A minibinder against uracil-DNA glycosylase

The binder covers a proline-rich surface of uracil-DNA glycosylase, the repair enzyme that removes uracil from DNA. The site consists mostly of loops, with a short helical stretch, and mixes nonpolar side chains with serine, glutamine and histidine.

Target sequence: MNEQGEAINNSAESRIQLESSWKAHVGNWLLRPEMRDLSAFLRARKVAGVSVYPPGSQIFAAFEATPFQRVKAVILGQDPYHGQGQAHGLCFSVRPGMPLPPSLLNIYKELEEDLGLLRPDHGCLLPWAKRGVLLLNAVLTVEDGRAGAHQGKGWEGFTDHVVDTLNREREGLVFMLWGSYAQAKGKVIDTRRHLVLKAAHPSPLSAHRGFLGCRHFSLCNQYLSQHGLGMVDWSLPPCIALDGAILNGRIAV

Starting binder sequence: MTKEELLEALKEFIKMVLKAYEEYKKSGSEFDYITFKTYFDEFKDDSADFGFAEEFEEWEKEFKKNA

Computed backbone of the complex, before any changes:
């Protein structure tokens, strides 16, 4: 962040803004020197001709889709998909028209087994985000073909601060922590204030170690209804247009 | 989860990757290539998270010889 509260990327920063409710709650973190260093690192990689995902306008998409006071549940991911066209700023989600990754297939399998909800033809989880599910990666950028390339560059401190801010300033949230990485990041969460649901990661190697059968979607809704936040509608439209418009009885392009 | 169950999950994941590759080989389509690459990349990442990075590298070498 520069001294005027703009986004961390200089020339693209005037187009990339942290959503106003989030800026009010975590925006001062973006003014830290380590965030200026991260911005400089990202600029240098782009100047060097490296493809960085997601595009700059989508780095903060999870925050745009799920304003601070509208968060009901949090799902933590590690870093974005590193294939061209996949990542759009929401953990586990891929853009419409992209093949469904194996971890997401297992998420959909558990969704069907837990709630009886039909699997859509797409991997776009934006409808969940618009309904109060913060789909937050710990690291918000990645380089083409290089999983984890931006680990340790400053994102983790910011997203730790996001999680702790929700922990301290909200109450009655559900944190769904899949795998050891997410569970380590969620250690700060006060289990007397929030529900913390833990399971193995949905990846095919780990999903059989307790992700499949975990029933996190129904358990999430049981807790939310008891705490007055209202349930999450976990259903997904069966189809979505390539530009992200919802096709099932809604405007499509 | 037993060691036997983990080995079965590993075999099943390898089958998914190989099936996606064979579909790409048959069609030549960009969509099938992206499917294969996504499965391959997730298999690599999952293997590393389980501490199987070296075993994955050995498998990858054999896969590339036969591809």
């Amino acid at each position: 962040m520069n001294e005027q509260g703009e986004a961390i990327n200089n020339s693209a920063e005037s187009r990339i803004q942290l959503e106003s409710s989030w800026k009010a709650h975590v925006g001062n973190w973006l003014l830290r020197p380590e965030m200026r260093d991260l911005s400089a690192f990202l600029r240098a990689r782009k100047v060097a001709g490296v493809s960085v995902y997601p595009p700059g306008s989508q780095i903060f998409a999870a925050f745009e889709a799920t304003p601070f006071q509208r968060v009901k549940a949090v799902i933590l991911g590690q870093d974005p998909y590193h294939g061209q066209g996949q990542a759009h700023g929401l953990c586990f989600s891929v853009r419409p028209g992209m093949p469904l990754p194996p971890s997401l297939l297992n998420i959909y399998k558990e969704l069907e087994e837990d709630l009886g909800l039909l699997r859509p033809d797409h991997g776009c989880l934006l409808p969940w985000a618009k309904r109060g599910v913060l789909l937050l990666n710990a690291v918000l950028t990645v380089e083409d073909g290089r999983a984890g390339a931006h680990q340790g560059k400053g994102w983790e401190g910011f997203t730790d601060h996001v999680v702790d801010t929700l922990n301290r300033e909200r109450e009655g949230l559900v944190f769904m922590l899949w795998g050891s990485y997410a569970q380590a990041k969620g250690k700060v969460i006060d289990t007397r204030r929030h529900l913390v649901l833990k399971a193995a990661h949905p990846s095919p190697l780990s999903a059989h170690r307790g992700f499949l059968g975990c029933r996190h979607f129904s358990l999430c809704n049981q807790y939310l209804s008891q705490h007055g936040l209202g349930m999450v509608d976990w259903s997904l439209p069966p189809c979505i247009a390539l530009d992200g418009a919802i096709l099932n009885g809604r405007i499509a392009v | 989860m037993t060691k036997e169950e983990l080995l079965e999950a590993l075999k099943e994941f390898i089958k998914m990757v190989l099936k996606a590759y064979e579909e790409y080989k048959k069609s030549g389509s960009e969509f099938d290539y992206i499917t294969f690459k996504t499965y391959f990349d997730e298999f690599k990442d999952d293997s590393a998270d389980f501490g199987f990075a070296e075993e994955f590298e050995e498998w990858e070498k054999e896969f590339k010889k036969n591809a």

The 67-residue binder meets this surface mainly through its first two helices. Helix 1 lies against target Pro102, Pro204 and Leu205, while helix 2 runs from target Pro99, past His82 and Ser103, to the loop around Ser203. All structures and binding effects here come from computation, and none is measured. Each variant is made from and compared with the reference, meaning the best design so far.

1. Phe13→Lys, in binder helix 1, is predicted to diminish binding sharply. The phenylalanine rests against target Pro102, Pro204 and Leu205, whereas the lysine variant cannot be placed reliably on the target. A charged group probably suits this nonpolar patch poorly.

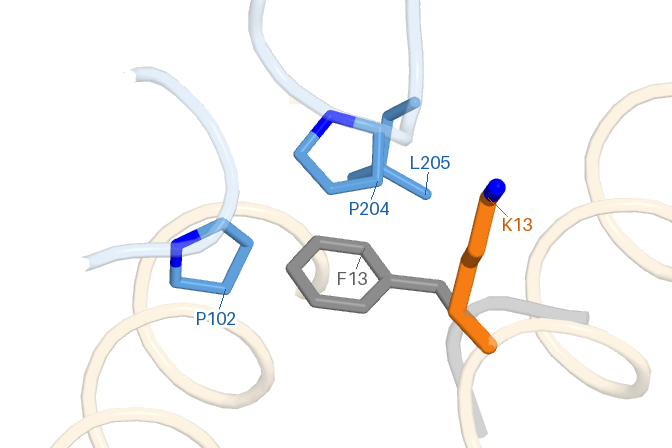
Phe13→Lys, with the old side chain in gray, the new one in orange, and target Pro102, Pro204 and Leu205 in blue. Each close-up shows one of several predicted models, with close polar atoms joined by dashes; the text follows the consensus of the predictions, so the two can differ.

2. Asp45→Asn, in helix 2, is predicted to be tolerated, leaving binding about the same. Neither side chain holds a steady contact with the target in this comparison, which may be why removing the charge matters little. The starting design remains the reference.

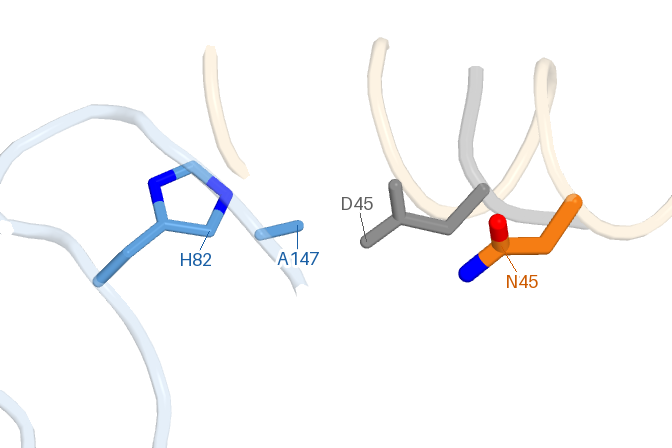
Asp45→Asn near target His82 and Ala147.

3. Phe52→Leu, in helix 3, is predicted to boost binding greatly. Neither residue touches the target consistently, so direct contacts do not explain the gain. Leucine may alter how the binder's helices settle together and present their binding face. This variant becomes the reference, and Leu52 is carried forward.

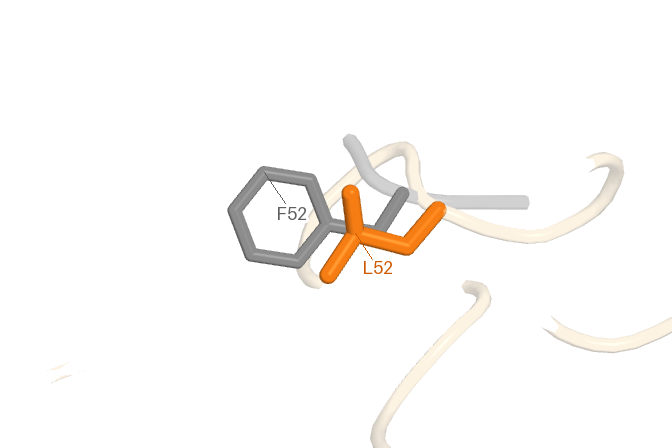
Phe52→Leu, with no target residue close enough to be drawn.

4. In helix 2, Asp41→Ser is predicted to be damaging. Aspartate lies against target His82, and serine forms a hydrogen bond with it instead. Elsewhere, binder Asp46 gains hydrogen bonding to target Ser206 and binder Ile34 reaches target Gln86, but binder Ala9 loses target Leu205. The new interactions apparently fail to make up for that loss or for the missing carboxylate.

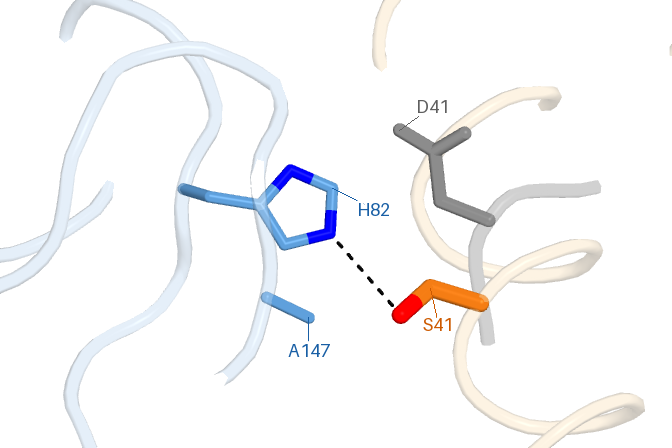
Asp41→Ser beside target His82 and Ala147.

5. Thr38→Tyr, also in helix 2, is predicted to diminish binding. Threonine hydrogen-bonds to target Gln86 and touches Pro101. Tyrosine spreads across target Gln86 and Pro99 through Pro102, moving its hydrogen bond to the Pro99 backbone, while binder Met16 loses target Pro102. The ring may cover more surface at the expense of the Gln86 bond and the neighboring fit.

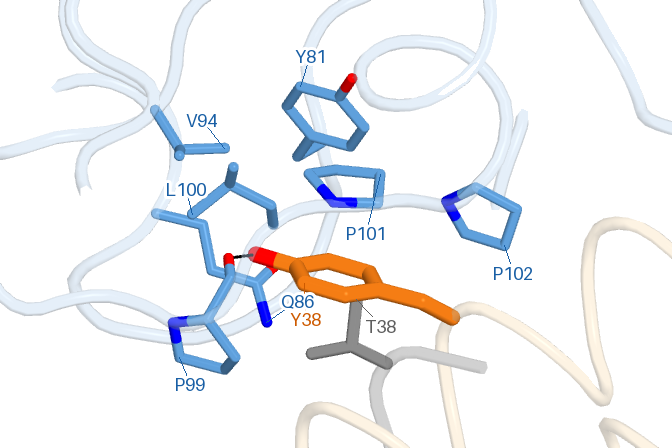
Thr38→Tyr among target residues including Gln86, Pro99, Leu100, Pro101 and Pro102.

6. The helix 2 change Asp45→Gly is predicted to be damaging. In the current reference, which carries Leu52, the aspartate hydrogen-bonds to target His82. Glycine gives up that contact, although binder Asp41 picks up a bond to the same histidine. Both the missing side chain and glycine's tendency to destabilize helices could contribute.

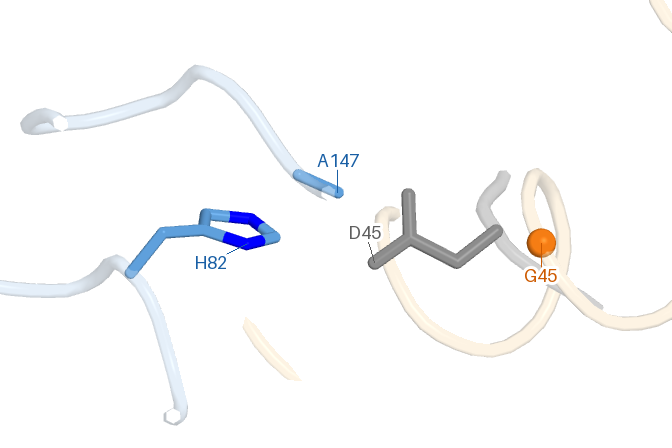
Asp45→Gly alongside target His82 and Ala147.

7. Asp41→Thr is predicted to diminish binding. Threonine keeps the contact with target His82 and adds a hydrogen bond to it, so the contacts alone do not account for the decline. Since serine fares similarly, the negative charge or shape of aspartate may matter more here than a bond from a hydroxyl group.

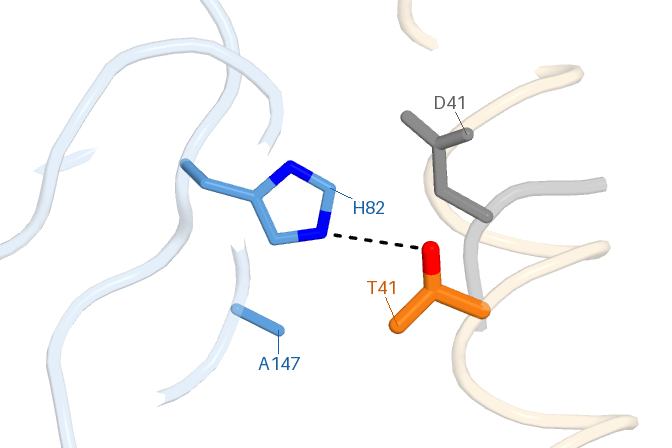
Asp41→Thr next to target His82 and Ala147.

8. In helix 1, Ala9→Val is predicted to be damaging. Alanine touches target Leu205, and valine keeps this contact while reaching target His208. Binder Ile34, Asp41 and Asp46 also gain interactions, so no lost contact explains the result. Valine's branched side chain is less comfortable in a helix and may crowd the target loop.

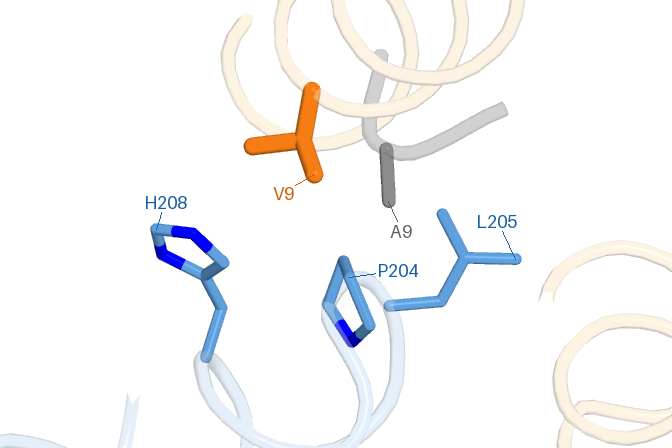
Ala9→Val facing target Pro204, Leu205 and His208.

9. Ala9→Leu is predicted to diminish binding. The side chain trades target Leu205 for His208, and binder Phe13 and Met16 both come away from target Pro102, despite new contacts along helix 2. Leucine is well suited to helices, so its bulk is the likelier problem, perhaps shifting helix 1 on the target.

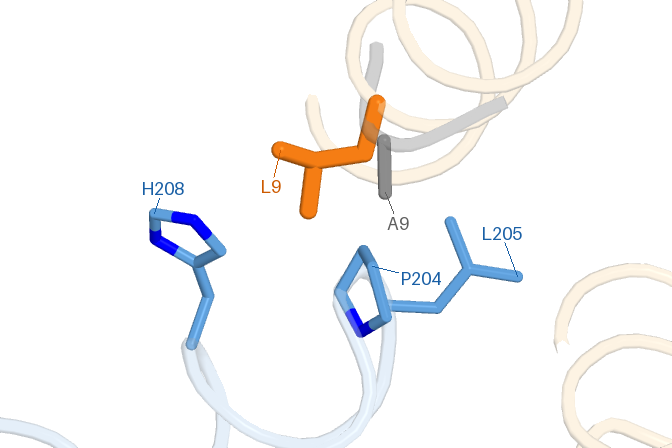
Ala9→Leu near target Pro204, Leu205 and His208.

10. Glu42→Phe, in helix 2, is predicted to be tolerated, with no clear gain or loss. Glutamate lies against target Pro102 and Ser103 and hydrogen-bonds to the serine's side chain and backbone. Phenylalanine cannot make those bonds and instead meets target Tyr81, Pro101 and Pro102. Nonpolar contact and removal of the charge may roughly repay the lost bonding. The reference keeps Glu42.

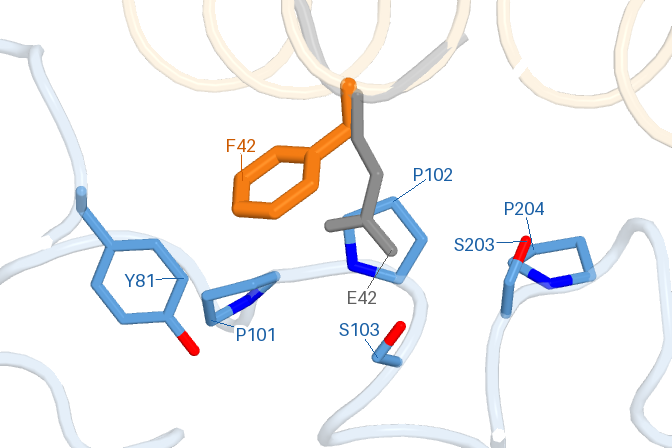
Glu42→Phe among target residues including Tyr81, Pro101, Pro102 and Ser103.

11. Phe13→Lys, now in the presence of Leu52, is predicted to be severely damaging. Of the target patch formed by Pro102, Pro204 and Leu205, lysine retains only Pro204. The hydrogen bond from binder Thr38 to target Gln86 also disappears. A flexible, charged chain again seems a poor substitute for a broad nonpolar ring.

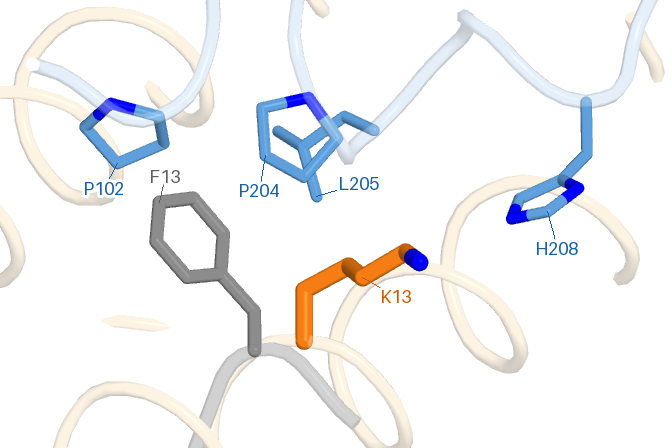
Phe13→Lys with target Pro102, Pro204, Leu205 and His208.

12. Phe13→Trp is predicted to diminish binding greatly. Tryptophan reaches the same target residues as phenylalanine, but binder Ala9 and Leu10 both lose their hold on target Leu205. The larger ring probably keeps its neighbors from seating properly, which suggests that aromatic character alone is not enough.

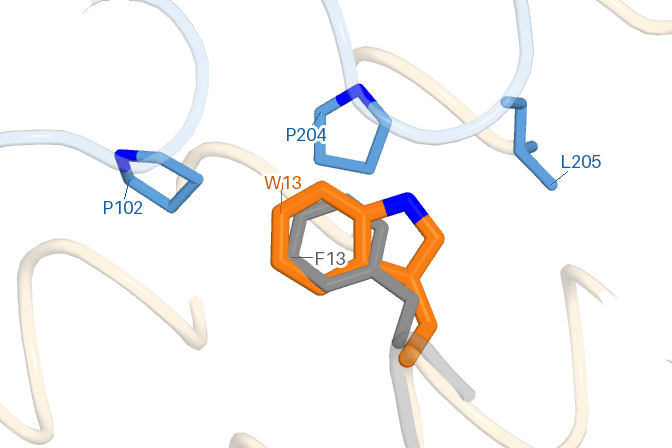
Phe13→Trp against target Pro102, Pro204 and Leu205.

13. Early in helix 2, Phe31→Leu is predicted to be highly damaging. Both side chains touch target Pro99, so the contact partners do not explain the drop. Aromatic faces often stack favorably against proline rings, and leucine may preserve the contact without that benefit.

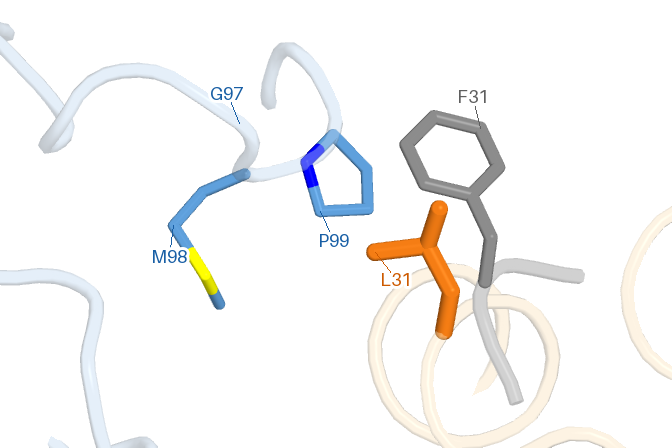
Phe31→Leu beside target Gly97, Met98 and Pro99.

14. Phe13→Leu is predicted to diminish binding steeply. Leucine keeps target Pro204 and Leu205 but misses Pro102. Binder Met16 also loses that proline, and binder Ala9 and Leu10 part from target Leu205. Binder Phe43 gains contact with target Pro102 and Pro204, apparently without compensating for the looser fit of helix 1.

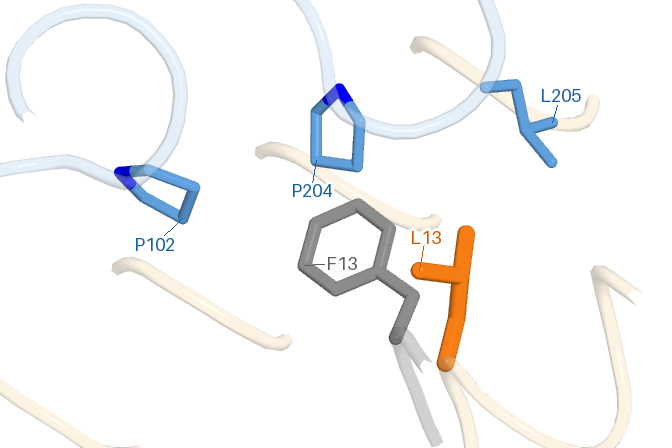
Phe13→Leu facing target Pro102, Pro204 and Leu205.

15. Ala9→Trp is predicted to be strongly damaging. Tryptophan retains target Leu205 and adds His208, while binder Phe13 and Met16 lose target Pro102. The same losses accompany leucine at this position, supporting the inference that bulk here disturbs contacts farther along the helix.

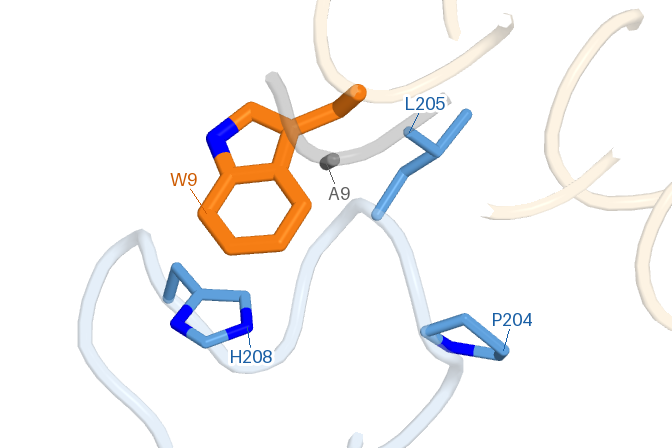
Ala9→Trp alongside target Pro204, Leu205 and His208.

16. With Phe13→Val, binding is predicted to diminish sharply. Valine touches target Pro204 and Leu205 but falls short of Pro102, and binder Ala9 loses target Leu205. New hydrogen bonds from binder Asp41 and Asp46 do not rescue the variant. A small nonpolar side chain appears unable to bridge the patch as phenylalanine does.

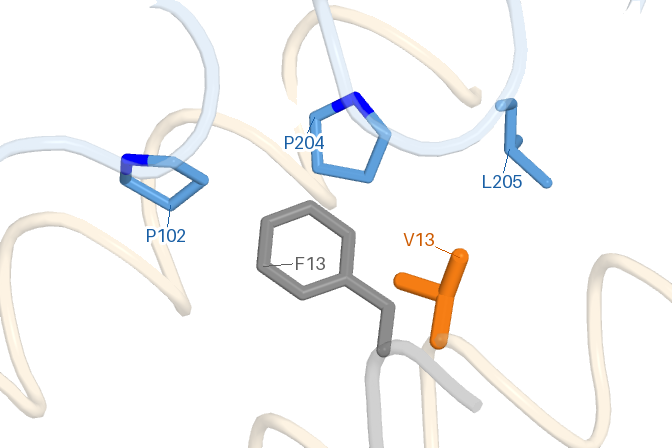
Phe13→Val near target Pro102, Pro204 and Leu205.

17. Glu42→Gln is predicted to be advantageous. Glutamine preserves the contacts with target Pro102 and Ser103, including hydrogen bonds to the serine's side chain and backbone. Binder Asp45 now touches target Ala147, and binder Phe50 takes over from Asp46 in resting against target Ser203. The neutral amide may be easier to bury than a carboxylate while keeping the bonds that phenylalanine forfeits. This variant becomes the reference, and Gln42 is carried forward.

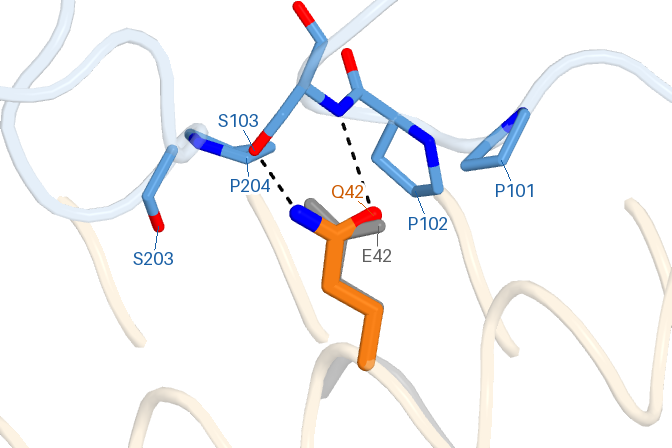
Glu42→Gln with target Pro101, Pro102, Ser103, Ser203 and Pro204.

18. Ile34→Met, in helix 2, is predicted to leave binding essentially unchanged. Isoleucine touches target Pro99, and methionine extends to target Met98 as well. Binder Tyr39 gains target Leu105, but binder Thr38 loses its hydrogen bond to target Gln86. These effects may cancel, and the reference keeps Ile34.

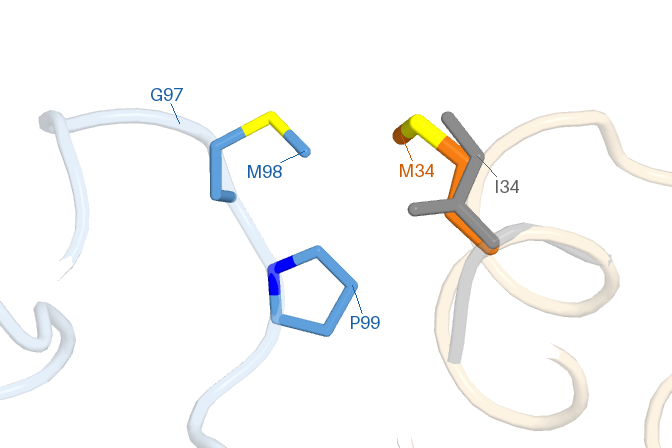
Ile34→Met next to target Gly97, Met98 and Pro99.

The best design overall carries Phe52→Leu and Glu42→Gln. Its interface is modelled with confidence, and it is predicted to bind far better than the starting design.

Final binder sequence: MTKEELLEALKEFIKMVLKAYEEYKKSGSEFDYITFKTYFDQFKDDSADFGLAEEFEEWEKEFKKNA

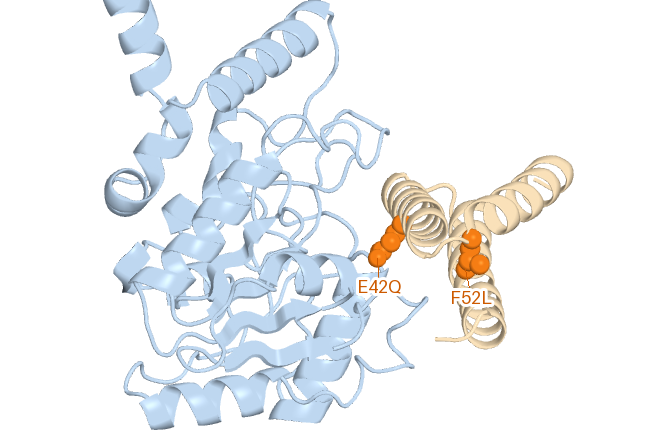
The final complex, with the target in pale blue, the binder in pale orange, and the changed side chains Gln42 and Leu52 as orange spheres.

Against this target, the predictions favor well-fitted aromatic rings on the prolines. Binder Phe13 bridges target Pro102, Pro204 and Leu205, and the smaller, larger and charged replacements tried all fare much worse. Binder Phe31 covers target Pro99, where leucine is a poor substitute. Binder position 9, beside target Leu205, is best kept as small as alanine. Away from the interface, leucine is strongly preferred to phenylalanine at binder position 52.

Along helix 2, the predictions favor modestly sized polar side chains: Thr38 bonding to target Gln86, neutral Gln42 bonding to target Ser103, and Asp41 and Asp45 beside target His82. Binder position 34 accepts either isoleucine or methionine. The computed results argue against added bulk at binder position 9, tyrosine at 38, serine or threonine at 41, and glycine at 45. Several of these changes add contacts yet lower predicted binding, so a new contact is best weighed against the fit it may disturb.